Designing a nanobody against ribosomal protein uL23

The target is the bacterial large ribosomal subunit protein uL23: MKKTVFEIIRRPIVTEKSNYLSSYHNQYVFEVDKRATKTAIREAIETIFDVKVDRVNTMLVPAKQSRNLRNRQMRTRSSAYKKAIVTLAEGERIPIFEGVE

The starting nanobody, numbered sequentially rather than by an antibody scheme, is: EVQLVESGGGLVQPGGSLTLSCAASGFTFSTASFAWYRQAPGKKRELVAGITSVGFTLYADSVKGRFTISRDNAKNSVYLQMNSLRAEDTAVYYCAAELRRRDSRDKELYWGQGTLVTVSS

Every structure and binding outcome here is a computed prediction, and none has been measured.

The first candidate changes nanobody valine 54 to glycine, leucine 58 to phenylalanine, glutamate 98 to phenylalanine and aspartate 106 to threonine. On the target, the old residues respectively contact Phe6 and Ile48, Phe97, Pro95 and the Ile96 backbone, and, faintly, Gly91. Predicted affinity decreases from the starting design, which remains the baseline. No reliable pose emerges to explain why.

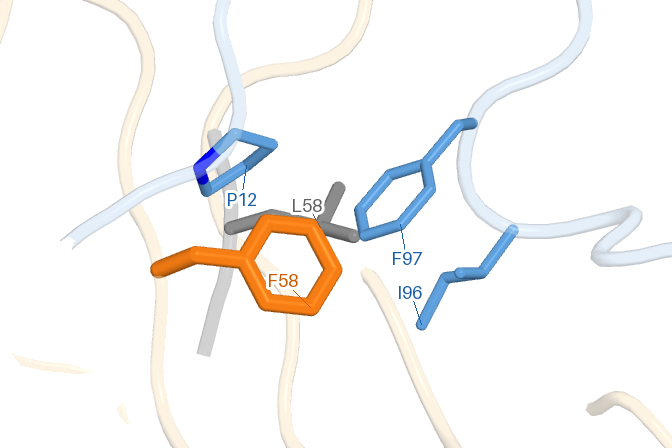
Leucine 58 to phenylalanine, with the old side chain gray, the new one orange, and target Pro12, Ile96 and Phe97 blue. Only one of the repeated predictions is pictured each time, with dashes for its possible hydrogen bonds; a bond that most other predictions lack is treated as absent in the text.

The next candidate changes phenylalanine 56 to tyrosine, glutamate 98 to aspartate, arginine 105 to leucine and leucine 109 to isoleucine. Phe56 covers a hydrophobic target patch of Phe6, Ile9, Pro12, Ile48 and Phe49. Glu98 and Leu109 rest against target Pro95, and Arg105 forms a salt bridge with target Glu92. Predicted binding is much weaker, and the complex is too uncertain to implicate any one mutation.

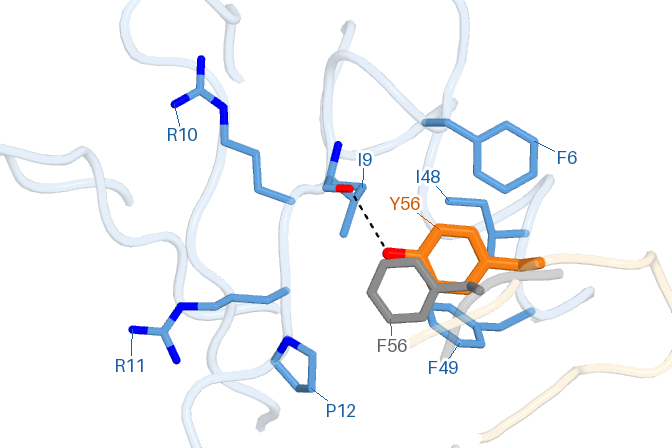
Phenylalanine 56 to tyrosine, beside target Phe6, Ile9 and Phe49.

Threonine 57 to leucine is paired with lysine 107 to glutamine. Thr57 has no consistent contact, whereas Lys107 touches target Pro95 and hydrogen-bonds to the target backbone at Phe49, Asp50 and Arg93. This candidate underperforms in silico. Its pose is unresolved, but glutamine may be a poor substitute for an ammonium group that can engage several backbone carbonyls.

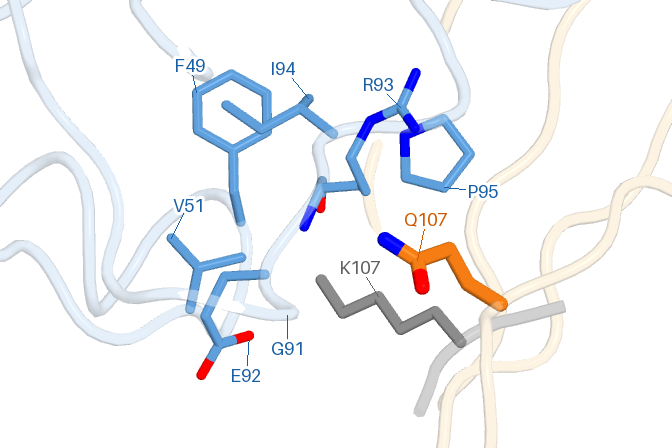
Lysine 107 to glutamine, near target Phe49, Arg93 and Pro95.

Phenylalanine 56 to tyrosine returns, now with leucine 58 to methionine. The old residues lie on the target's hydrophobic patch and Phe97, respectively. Predicted affinity rises, and this becomes the baseline. Tyr56 keeps the ring's contacts and adds a hydrogen bond to the backbone of target Ile9, while flexible Met58 also reaches target Pro12 and Ile96. Either gain could outweigh the lost contact between nanobody Lys44 and target Glu101.

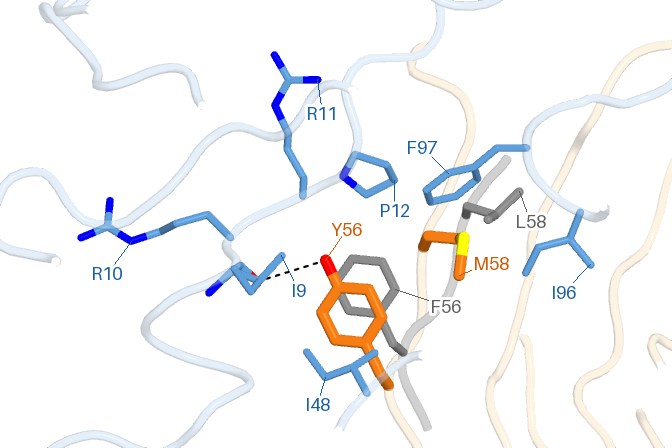
Phenylalanine 56 to tyrosine and leucine 58 to methionine, with target Ile9, Pro12, Ile96 and Phe97.

Next come tyrosine 56 to histidine, on the hydrophobic patch, and glutamate 108 to arginine, at a position with no stable contact. The result is a far poorer predicted binder. It cannot be placed reliably, although a smaller, more polar ring plausibly suits the patch less well.

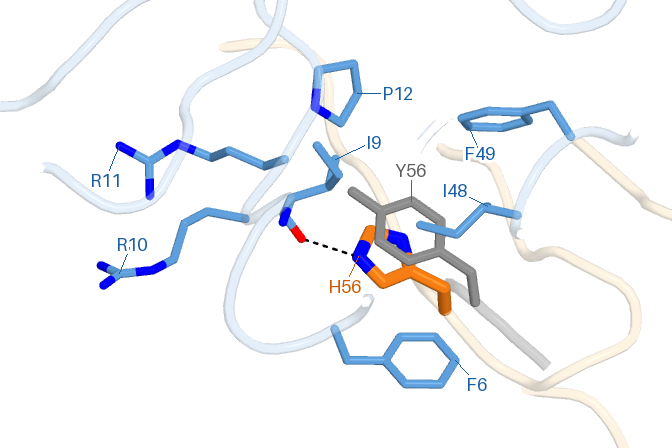
Tyrosine 56 to histidine, beside target Phe6, Ile9 and Phe49.

Another candidate combines methionine 58 to tyrosine with lysine 107 to leucine. Met58 lies against target Pro12, Ile96 and Phe97, and Lys107 bonds to the target backbone at Phe49 and Arg93. Predicted affinity falls. Tyr58 keeps the same neighbors and nanobody Arg100 gains packing against target Asp50, but Leu107 retains only target Pro95. The lost hydrogen bonds are the likelier cause.

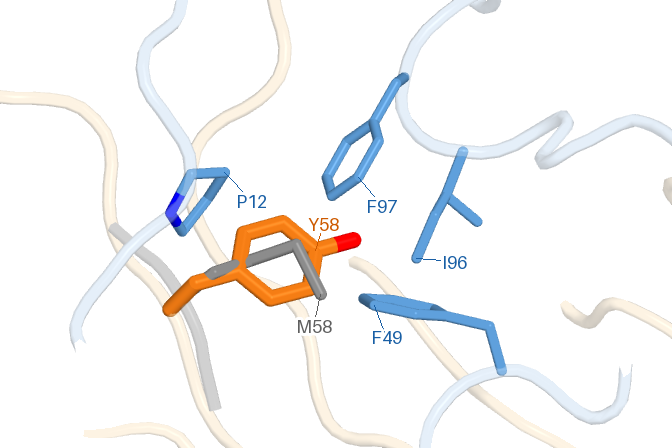
Methionine 58 to tyrosine, among target Pro12, Ile96 and Phe97.

Arginine 105 to lysine and lysine 107 to glutamine alter the partners of target Glu92 and the Phe49 backbone, respectively. Predicted binding is far weaker. No dependable structure results, but another setback on replacing Lys107 suggests that its side chain matters.

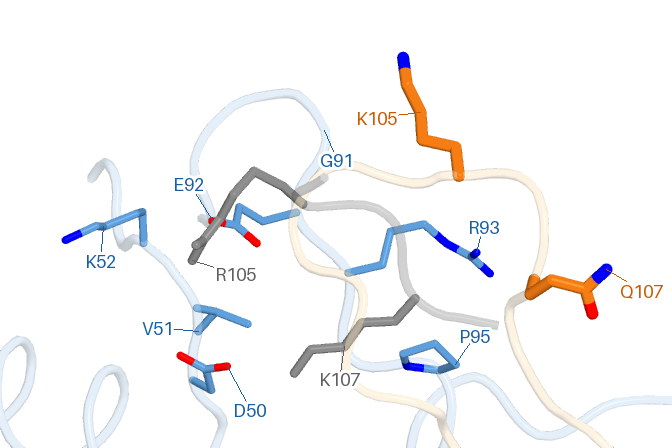
Arginine 105 to lysine and lysine 107 to glutamine, overlaid on the baseline pose near target Asp50, Glu92 and Arg93.

The following candidate changes tyrosine 56 to asparagine, methionine 58 to phenylalanine, arginine 100 to lysine and arginine 105 to glutamine. Tyr56 and Met58 cover hydrophobic surface, both arginines pair with target Glu92, and Arg100 also holds target Asp50. Predicted affinity decreases sharply. The pose is uncertain, so lost aromatic packing and charge pairing are only possible explanations.

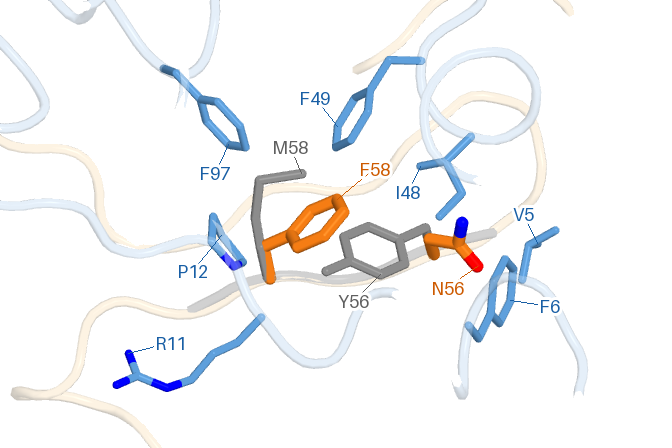
Tyrosine 56 to asparagine and methionine 58 to phenylalanine, overlaid on the baseline pose near target Phe6, Pro12 and Phe97.

Glutamate 98 to arginine comes with arginine 105 to asparagine. Nanobody Glu98 contacts target Pro95 and Ile96 and hydrogen-bonds to the latter's backbone, while Arg105 pairs with target Glu92. The candidate greatly underperforms in silico. Its contacts cannot be read reliably, but arginine would be unable to replace glutamate as a hydrogen-bond acceptor.

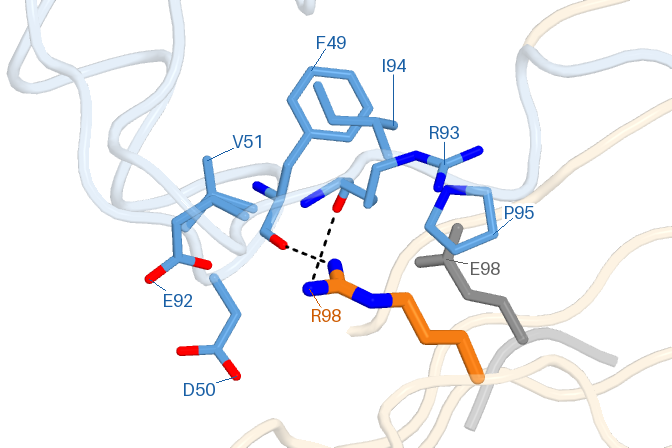
Glutamate 98 to arginine, near target Phe49, Ile94 and Pro95.

The next mutations are threonine 52 to glutamate, valine 54 to leucine, glutamate 98 to lysine and arginine 100 to alanine. Thr52 and Val54 together contact target Phe6, Ile48 and Phe49. Glu98 bonds to target Ile96, and Arg100 bridges target Asp50 and Glu92. Predicted affinity falls steeply, and no credible pose is found. Placing charge beside hydrophobic surface and removing polar contacts could both contribute.

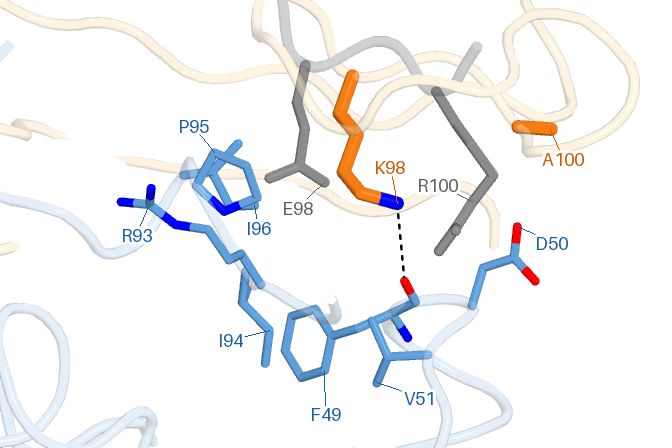
Glutamate 98 to lysine and arginine 100 to alanine, near target Asp50, Pro95 and Ile96.

Phenylalanine 34 to leucine is combined with aspartate 106 to serine. Phe34, in CDR1, has no lasting target contact, and Asp106 only grazes target Gly91. Predicted binding is stronger, and both mutations enter the baseline. Leu34 and Ser106 merely brush target Ile96 and Gly91. Elsewhere, nanobody Thr52 gains packing against target Ile48, and Arg105 loses its salt bridge. These contacts do not clearly explain the gain.

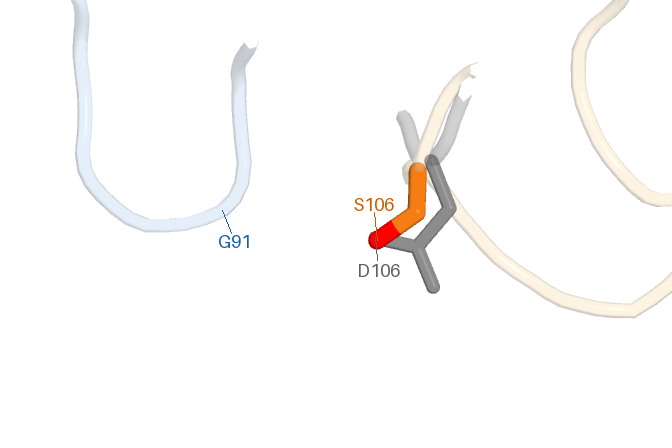
Aspartate 106 to serine, beside target Gly91.

A further candidate changes valine 54 to glutamate, methionine 58 to serine, serine 106 to threonine and lysine 107 to arginine. Val54 and Met58 supply hydrophobic packing, Ser106 skims target Gly91, and Lys107 bonds to the backbone of target Phe49, Asp50 and Arg93. This is a much poorer predicted binder. Its placement is unclear, but polar side chains at 54 and 58 probably suit their nonpolar surroundings badly.

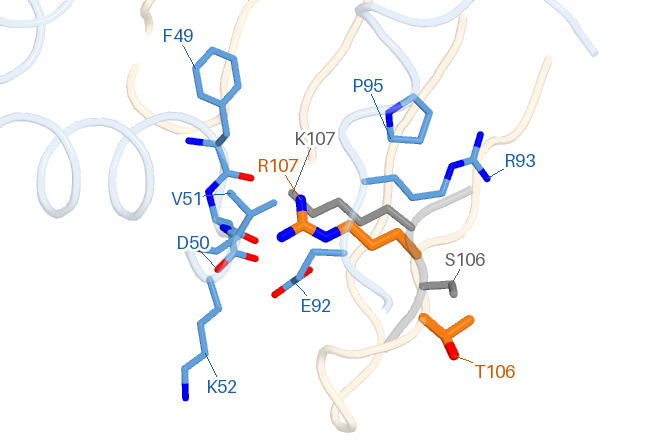
Serine 106 to threonine and lysine 107 to arginine, overlaid on the baseline pose near target Phe49, Asp50 and Arg93.

Tyrosine 56 to isoleucine accompanies arginine 105 to lysine. In this baseline, Tyr56 covers target Phe6, Ile9, Ile48 and Phe49, while Arg105 scarcely reaches target Gly91 and Glu92. Predicted affinity decreases greatly. Lys105 stays peripheral, but Ile56 loses target Ile48 and Phe49, and nanobody Thr52 and Lys107 lose hydrogen bonds to target Ile48 and Asp50. A broad aromatic ring seems to span the patch and help seat both loops.

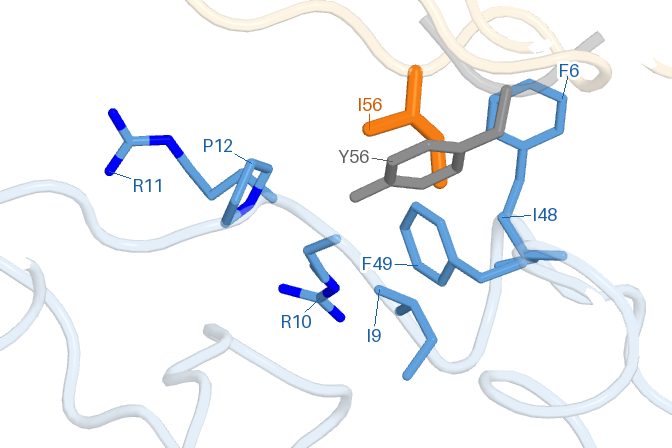
Tyrosine 56 to isoleucine, with target Phe6, Ile9, Ile48 and Phe49.

Next are leucine 34 to tryptophan, glutamate 98 to lysine, arginine 105 to lysine and serine 106 to lysine. Of the old residues, only Glu98 makes firm contacts, with target Pro95 and Ile96. Predicted binding is much weaker. Lys98 keeps only Pro95, and the other new residues make no sustained contact. Nanobody Arg100 and Lys107 lose polar contacts, although Arg101 picks up target Asp50 and Glu92. Charge reversal at 98 may be disturbing CDR3.

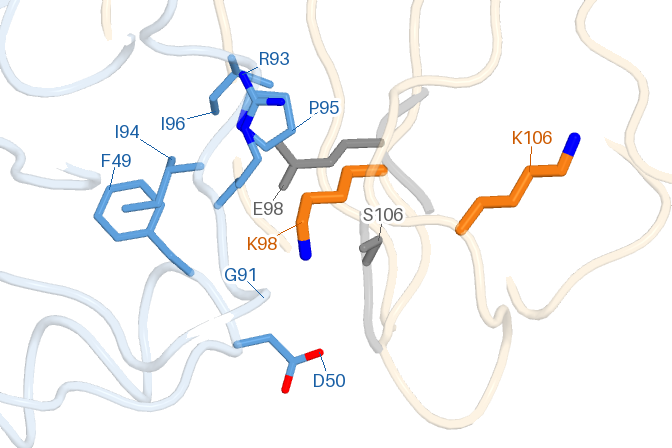
Glutamate 98 to lysine and serine 106 to lysine, near target Gly91, Pro95 and Ile96.

Arginine 105 to glycine is paired with leucine 109 to arginine. Arg105 lightly touches target Gly91 and Glu92, and Leu109 rests on target Pro95. Predicted affinity is essentially unchanged, and the baseline stays. Gly105 has no regular partner, while Arg109 keeps the packing and hydrogen-bonds to the target backbone at Pro95, Glu98 and Gly99. Reduced packing by nanobody Thr52 and Met58 may offset these bonds.

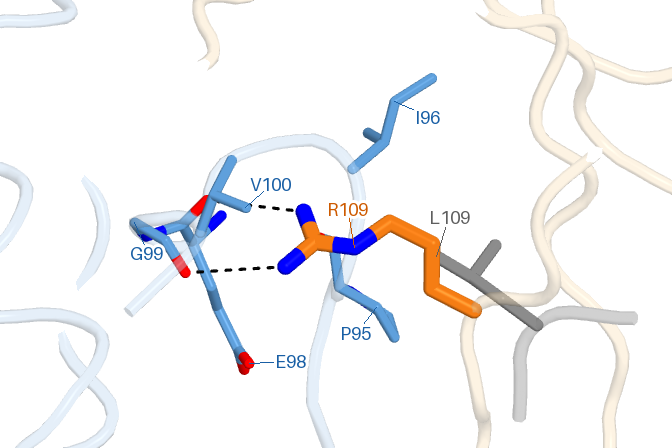
Leucine 109 to arginine, beside target Pro95, Glu98 and Gly99.

Another candidate changes leucine 99 to isoleucine, aspartate 103 to glycine, serine 106 to glutamate and glutamate 108 to aspartate. Among these CDR3 residues, only Ser106 and Glu108 reach the target, glancing off Gly91 and Pro95. The candidate outperforms the baseline in silico and replaces it. No new residue makes a steady contact, but Arg105 regains its salt bridge to target Glu92 and bonds to the Asp50 backbone. Nanobody Arg100 gives up its bridge to Glu92, and Thr52 loses some packing. The benefit may be indirect, through loop shape.

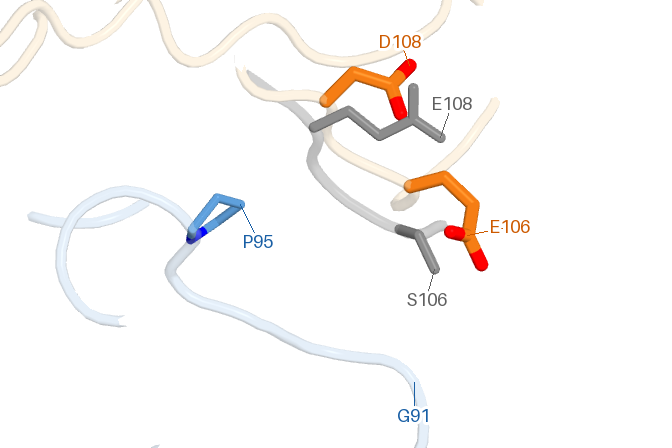
Serine 106 to glutamate and glutamate 108 to aspartate, near target Gly91 and Pro95.

This candidate is the best overall and a far better predicted binder than the start, with an interface modelled at moderate confidence. It carries the new residues Leu34, Tyr56, Met58, Ile99, Gly103, Glu106 and Asp108: EVQLVESGGGLVQPGGSLTLSCAASGFTFSTASLAWYRQAPGKKRELVAGITSVGYTMYADSVKGRFTISRDNAKNSVYLQMNSLRAEDTAVYYCAAEIRRRGSREKDLYWGQGTLVTVSS

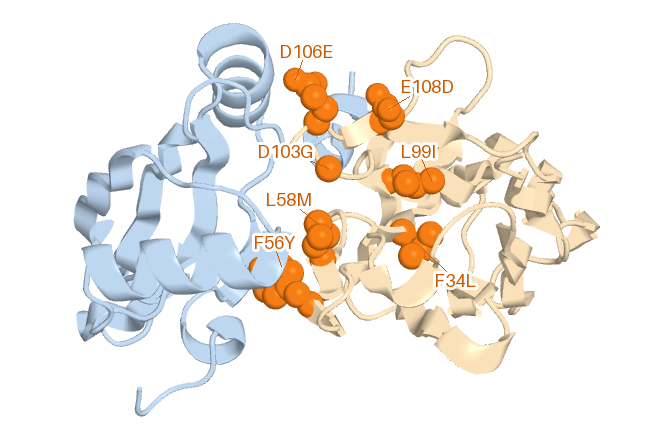
The final complex, with the target pale blue, the nanobody pale orange and side chains that differ from the start as orange spheres.

Against uL23, the predictions favor a CDR2 that covers the target's hydrophobic surface at Phe6, Ile9, Pro12, Ile48, Phe49 and Phe97. This calls for a large aromatic at 56 and a flexible nonpolar chain at 58, best supplied here by tyrosine and methionine together, with compact Thr52 and Val54 alongside. Nanobody Ala35, Tyr37 and Leu47 extend the contact over target Ile96, Phe97 and Gly99.

In CDR3, they favor Glu98 against target Pro95 and Ile96, Lys107 bonding to the target backbone, and arginine at 100 and 105 facing acidic target Asp50 and Glu92, although 105 and 109 tolerate a joint change. They disfavor smaller residues at 56, aromatics or serine at 58, charge at 52 or 54, and replacement of Glu98 or Lys107, even with like charge. Because every candidate carries several mutations, each of these preferences remains an inference.